Designing a minibinder against the UPF0231 protein CRM76_17390

A surface that mixes exposed hydrophobic side chains with many carboxylates poses a chemical problem: covering the greasy parts releases water favorably, but stripping water from the neighboring charges is costly. The site considered here, on the UPF0231 protein CRM76_17390 from Gammaproteobacteria, was such a surface, with tryptophan, methionine and leucine on its strands and acidic loops and helices alongside.

Target sequence: MDYEFRHDIGGQVVAVFSMGHEAVGHWLNEEVKGDLTLVTEIEQAAAELKGSERQWQRVGHEYTLWLDSEEVMVRANQLALEGDELDEGMRYYDEESLALCGLEDFLQVLSRYRSFILRR

The starting design was a helical minibinder of 64 residues that could not be placed reliably on the target.

Starting sequence: NKKERKKARREEIKEEYKEEKKIIRQIAKELLKETGDEFAVMKLYALFLVALRDYFEKKLKKVQ

Predicted starting complex, target first:
Amino acid sequence: MDYEFRHDIGGQVVAVFSMGHEAVGHWLNEEVKGDLTLVTEIEQAAAELKGSERQWQRVGHEYTLWLDSEEVMVRANQLALEGDELDEGMRYYDEESLALCGLEDFLQVLSRYRSFILRR
Amino acid sequence: NKKERKKARREEIKEEYKEEKKIIRQIAKELLKETGDEFAVMKLYALFLVALRDYFEKKLKKVQ
Repeated sequence: MDYEFRHDIGGQVVAVFSMGHEAVGHWLNEEVKGDLTLVTEIEQAAAELKGSERQWQRVGHEYTLWLDSEEVMVRANQLALEGDELDEGMRYYDEESLALCGLEDFLQVLSRYRSFILRR
Repeated sequence: NKKERKKARREEIKEEYKEEKKIIRQIAKELLKETGDEFAVMKLYALFLVALRDYFEKKLKKVQ
């Protein structure tokens, strides 16, 4: 999983992730938007899951973050497998609407995101 | 010429990737129908998408 952080023209932080993990970047850009209080809340939730089979989720406006002690899933709220076959847009963009990564990798993303915002 | 053939081959691989994603989505839809467990199916679907991406990234790197 490769990614970078940068500032756009307006000075907002933009996360860009490699193919297969775009949804993590989208979630950072659309839901988190530099809110380090939310980042801390997620980090605390992840710490409480250690060694358990419990799950934690946060439903955002456009994306849902889901995690357990081992993995993190980011899912677009509008992504549905039971919908009509005729939604060509949804089928072609599923990779940008759904991402899975390891919890340790995700926590590193959050740590680097915090560092980027605080130092830049 | 060689540049045009390489570009055409890379586009062919990208189209193959799109088609394989459709197949994986169809498999996920059938599994959801059979199991009724959306969370487990979505997690498996994400794992297949990651594996497929890794395969096709390697395949694209081999085209020069």

All the structures and binding outcomes described here came from computation, and none was measured in an experiment. Each mutant was made from the best design so far and compared with it.

1. Val41Thr, in the binder's second helix, was predicted to leave binding about the same and was not kept. Threonine has nearly the shape of valine but carries a hydroxyl in place of a methyl. It only grazed target Leu81, so the new polar group seemed to have little to engage.

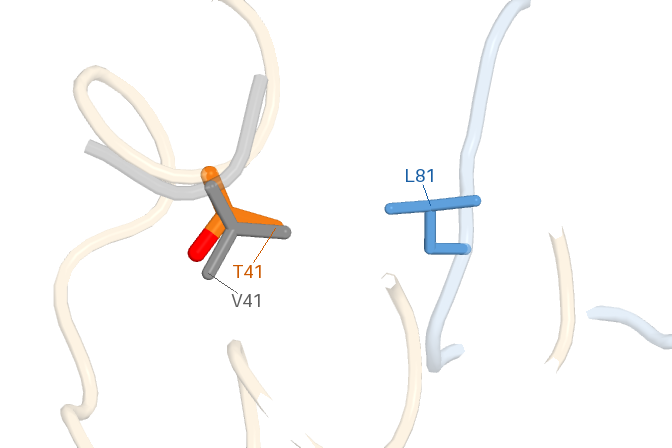
Val41Thr near target Leu81, with the old side chain in gray, the new one in orange and the target in blue. Dashes in these pictures mark polar contacts in a single prediction; the text goes by what most predictions agree on, which may be fewer bonds.

2. Ala46Leu, also in the second helix, made the design no more likely to bind, by the model. Leucine offered more hydrophobic surface, but the binder still had no dependable position on the target, and alanine stayed.

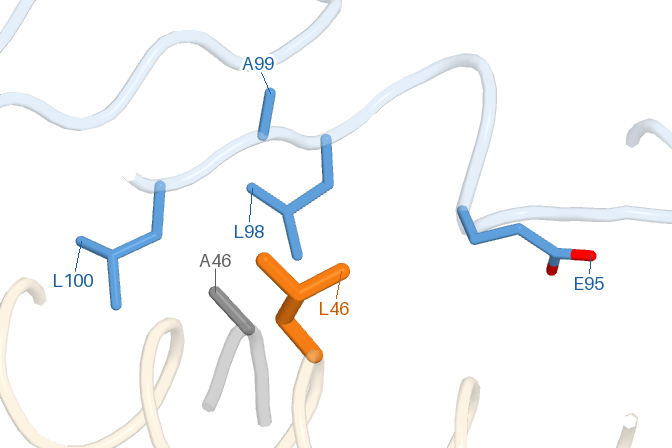
Ala46Leu with target Glu95, Leu98, Ala99 and Leu100.

3. With Leu32Tyr in the first helix, predicted binding hardly changed. An aromatic ring and a hydroxyl did not resolve how the two proteins met, so the replacement was dropped.

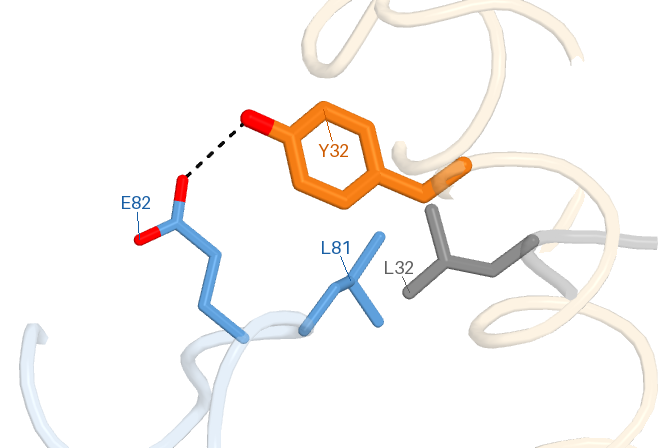
Leu32Tyr with target Leu81 and Glu82.

4. The first-helix mutant Tyr17Val was expected to bind about as well as the starting design. The small, branched valine made no consistent contact with the target, and tyrosine was retained.

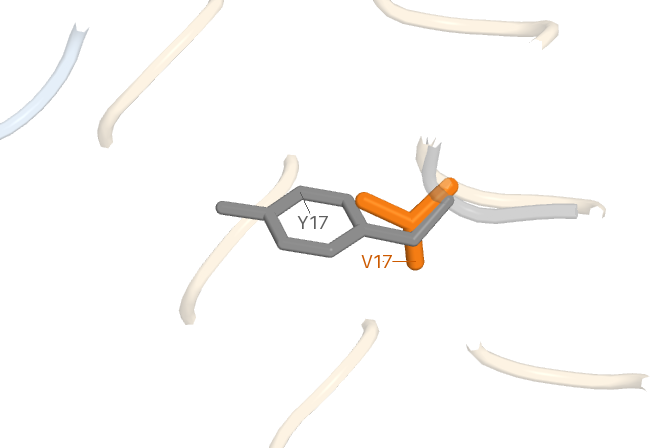
Tyr17Val, with the old binder laid onto the new pose and no target residue near enough to draw.

5. Lys29Gln had no clear effect on predicted binding and was set aside. It removed a positive charge from the first helix, which might matter against an acidic target, but the binder's placement was too uncertain to assign either residue a partner.

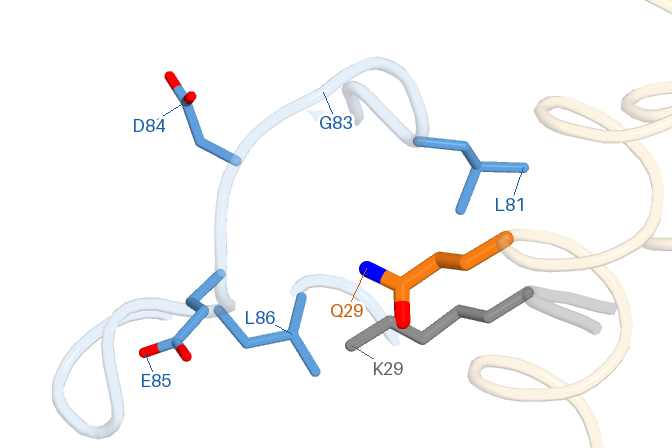
Lys29Gln with target Leu81, Gly83, Asp84, Glu85 and Leu86.

6. Leu32Ser was predicted neither to improve nor to impair binding, and leucine stayed. The docking remained undefined with a small polar side chain at this first-helix position, just as it had with a large aromatic one.

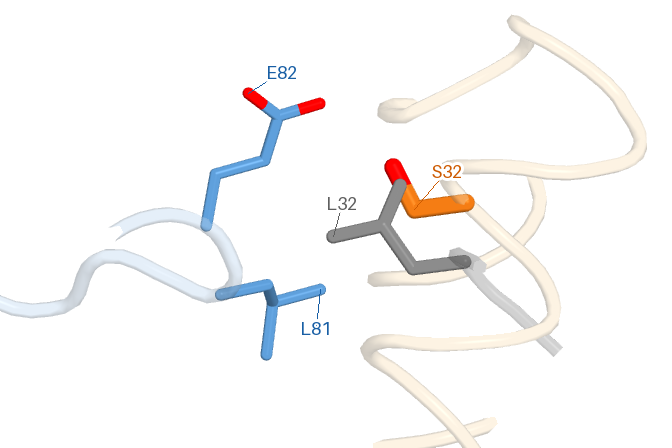
Leu32Ser with target Leu81 and Glu82.

7. Arg25Tyr left the design about as likely to bind, by the model. Trading a flexible cation in the first helix for an aromatic ring produced no trustworthy arrangement of the complex, so arginine was kept.

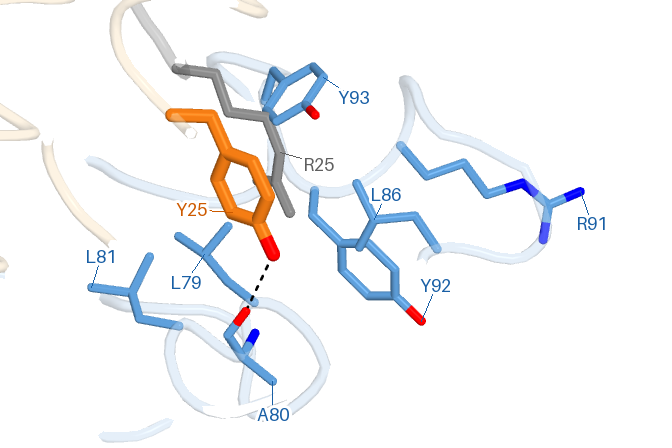
Arg25Tyr with target residues including Leu79, Leu81, Arg91 and Tyr92.

8. Met42Gly, in the second helix, was predicted to impair binding and was discarded. Neither version docked reliably, so contacts could not explain the decline. Glycine removes the hydrophobic side chain and tends to destabilize a helix, and either effect may have contributed.

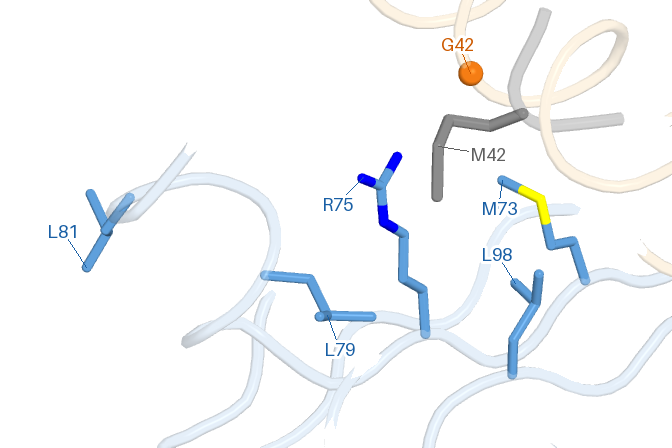
Met42Gly with target Met73, Arg75, Leu79, Leu81 and Leu98.

9. Tyr17Leu made little difference to expected binding and was not adopted. Leucine suits a helix better than the valine tried here earlier, yet it too found no lasting partner on the target.

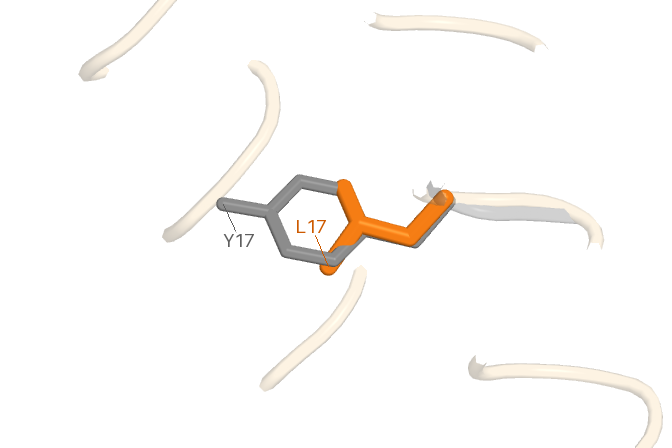
Tyr17Leu, with the old binder superimposed on the new pose and no target residue within drawing range.

10. Glu38Tyr, in the second helix, gave neither a stronger nor a weaker predicted binder. Removing a carboxylate can ease repulsion from an acidic surface, but the binder's position stayed unresolved, and glutamate remained.

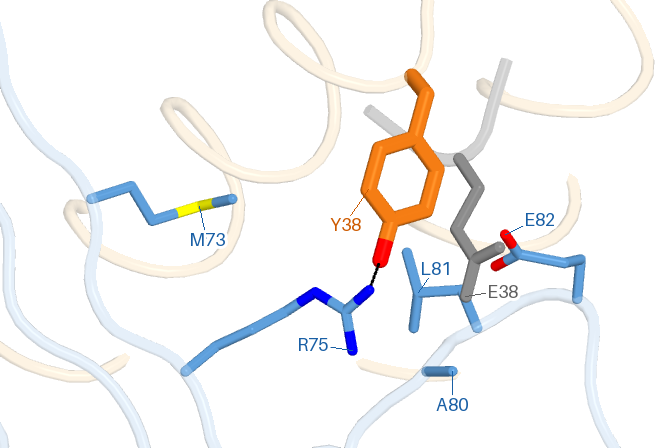
Glu38Tyr with target Met73, Arg75, Ala80, Leu81 and Glu82.

11. Modelled binding was essentially unchanged by Lys21Asn, which was not carried forward. This replacement put a short neutral amide in place of a long cation in the first helix, and neither version yielded a complex reliable enough to interpret.

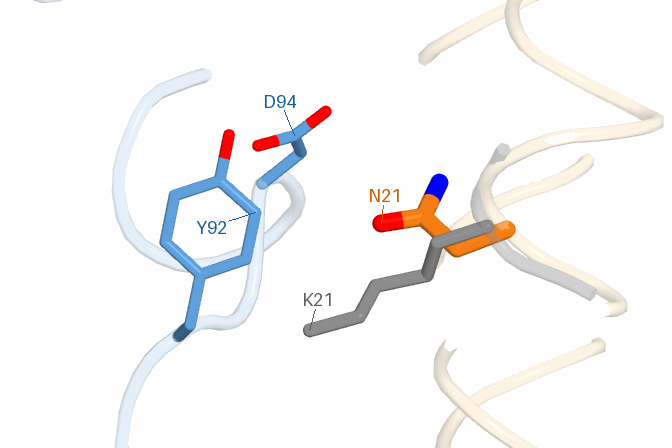
Lys21Asn with target Tyr92 and Asp94, the old binder laid onto the new pose.

12. Glu57Gly, toward the end of the second helix, was predicted to bind much like the starting design, so glutamate stayed. The glycine held no persistent contact. Without a defined starting interface, a neutral result like this said little about what the position could contribute.

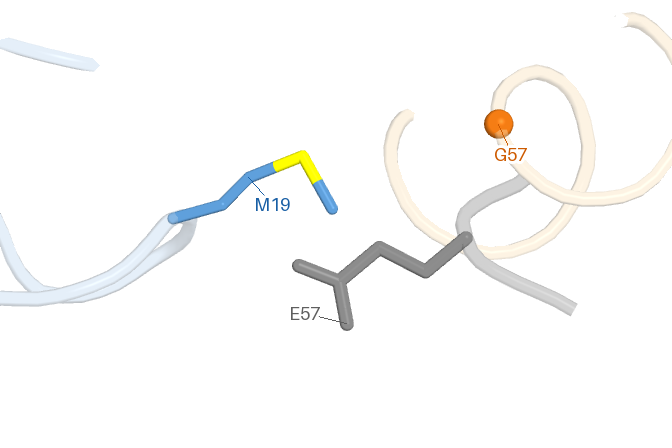
Glu57Gly with target Met19.

13. Lys14Glu, a charge reversal in the first helix, was predicted to improve binding, and this mutant became the best design so far. Glu14 had no stable contact with the target, so its contacts did not account for the gain. One possibility is that an acid improved the charge balance of a helix rich in lysine and arginine.

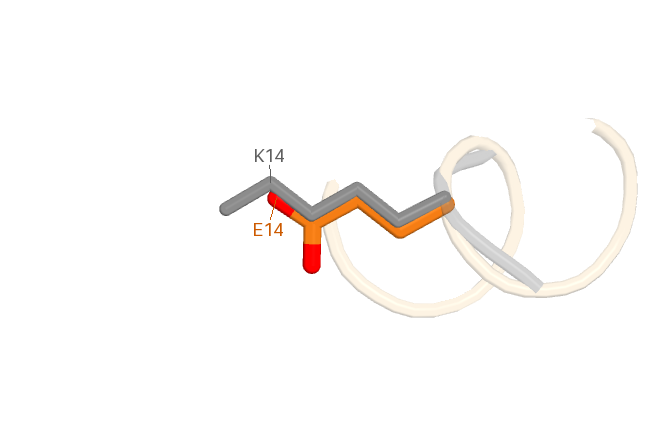
Lys14Glu, with the old binder overlaid on the new pose and no target residue close enough to show.

14. Met42Trp was predicted to boost binding greatly and was carried forward along with Glu14. In the parent design, Met42 on the second helix lay against target Met73, Arg75, Leu79, Leu81 and Leu98. Tryptophan kept those neighbors and also reached Trp66 and Ala80. Its broad, rigid ring probably covered this largely hydrophobic patch of strands and loop more completely, a reading consistent with the earlier decline with glycine. The first helix gained contacts too: binder Glu14 formed a salt bridge with target Arg91, binder Tyr17 settled against target Tyr92, and binder Lys21 paired with target Glu85. A good anchor may thus have helped distant side chains find partners.

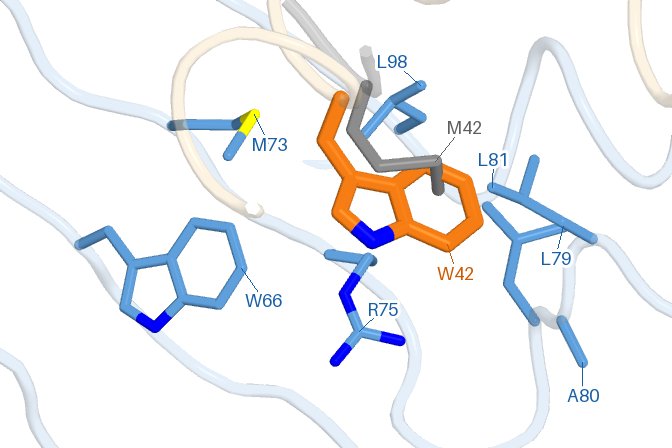
Met42Trp with target Trp66, Met73, Arg75, Leu79, Ala80, Leu81 and Leu98.

15. The Glu57Ile mutant was expected to be a far weaker binder and was rejected. Glu57 had made a hydrogen bond to target Tyr92, which the isoleucine side chain could not replace, and the new residue made no regular contact. Binder Tyr17 also lost its hold on Tyr92, and the salt bridges from binder Glu14 to target Arg91 and from binder Arg53 to target Glu22 disappeared. Binder Arg10 gained packing and a salt bridge with target Glu96, but Glu14 now sat near the like charge of target Glu95. The glutamate at position 57 seemed to help align this end of the interface. Glycine had perhaps been tolerated earlier because there was then no settled interface to disturb.

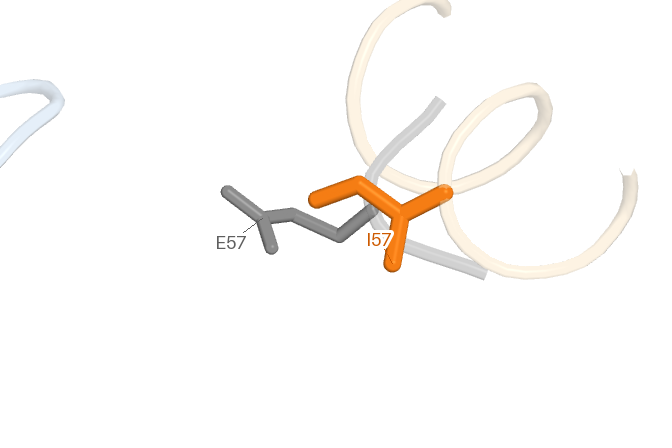
Glu57Ile, with the old binder laid onto the new pose and no target residue near enough to appear.

16. Arg25Ile left predicted binding about level, and arginine was retained. From the first helix, Arg25 had hydrogen-bonded to the backbone of target Ala80 and Gly83, rested against Leu81 and Glu85, and formed a salt bridge with Asp94. Isoleucine kept only the contact with Leu81. Binder Lys21 lost its links to target Glu85 and the Arg91 backbone, while binder Lys29 exchanged packing against target Glu82 for a hydrogen bond to the Leu81 backbone. These losses did not readily explain a neutral outcome, although exposed polar interactions often yield little net benefit because water competes for the same groups.

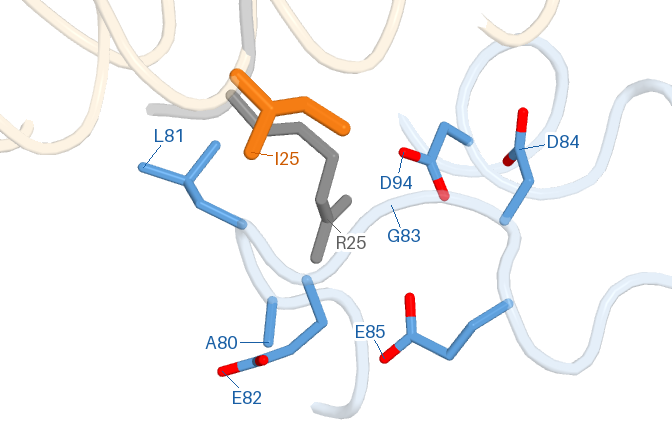
Arg25Ile with target Ala80 through Glu85 and Asp94.

17. Ala46Leu, now made in the design carrying Glu14 and Trp42, was predicted to diminish binding and was not kept. Alanine had sat against target Leu98, and leucine extended to Ala99 and Leu100 as well. Its neighbors on the second helix lost ground, however: Tyr45 parted from target Leu98, Leu47 from target Leu100, and Glu38 from its salt bridge with target Arg75. The larger side chain probably propped the helix away from the strands, a cost that may have been hidden in mutant 2, where the binder had no defined seat.

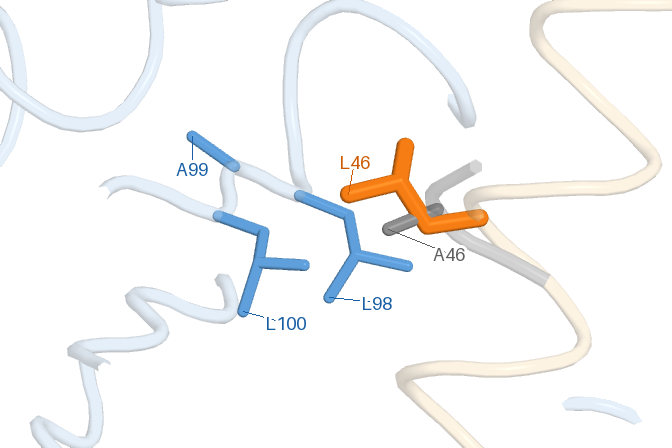
Ala46Leu with target Leu98, Ala99 and Leu100.

18. Phe39Lys, in the second helix, made the design more likely to bind, by the model, and was adopted. Phenylalanine had touched target Gln55, Trp66 and Met73. Lysine gave up Met73 but still lay along Gln55 and Trp66, and it added a salt bridge with Asp68. A hydrocarbon chain ending in a positive charge plausibly suited this border between hydrophobic and acidic surface. The salt bridge from binder Glu38 to target Arg75 was lost here too, which suggested that it was dispensable.

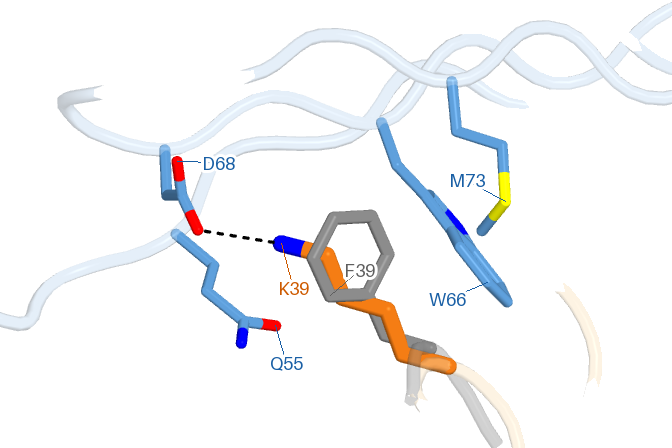
Phe39Lys with target Gln55, Trp66, Asp68 and Met73.

The best design overall was Lys14Glu + Phe39Lys + Met42Trp. It was expected to be a far stronger binder than the starting design, and its interface was modelled with confidence.

Final sequence: NKKERKKARREEIEEEYKEEKKIIRQIAKELLKETGDEKAVWKLYALFLVALRDYFEKKLKKVQ

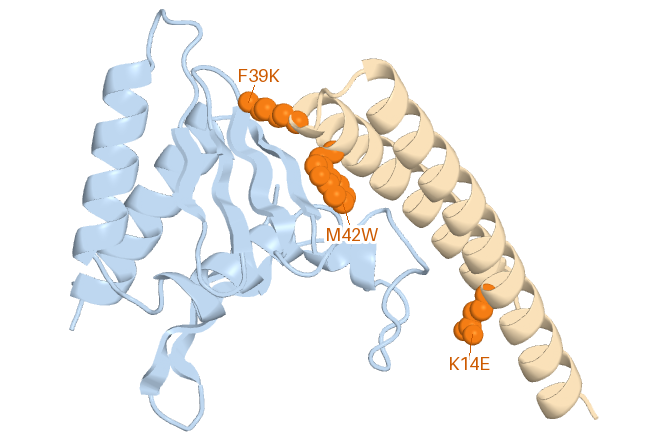
The whole final complex, with the target in pale blue, the binder in pale orange and the side chains of Lys14Glu + Phe39Lys + Met42Trp as orange spheres.

Against this target, the predictions favored a closely fitted hydrophobic center bordered by matching charges. At the center, binder position 42 did best with a large aromatic side chain, covering target Trp66, Met73, Leu79, Leu81 and Leu98. Position 46 favored a small one, apparently so that binder Tyr45 and Leu47 could reach target Leu98 and Leu100. Binder Ala28, Lys29 and Tyr45 also gathered around target Leu81.

Around that center, the modelled interface mostly met the target's acids with long, positive side chains. Lysine was preferred over phenylalanine at position 39, beside target Asp68. Binder Lys43 paired with target Glu71, binder Lys21 with target Glu85 and Glu95, and binder Arg53 with target Glu22, although no mutant isolated the worth of those pairs. Position 25 accepted either arginine or isoleucine. Near target Arg91 and Tyr92, the predictions favored glutamate at binder positions 14 and 57, supplying a salt bridge and a hydrogen bond, with the rings of binder Tyr17 and Phe56 packed alongside.

The predictions argued against removing the side chain at position 42 and, once the interface had formed, against adding bulk at position 46 or exchanging the hydrogen-bonding glutamate at position 57 for a hydrophobic residue.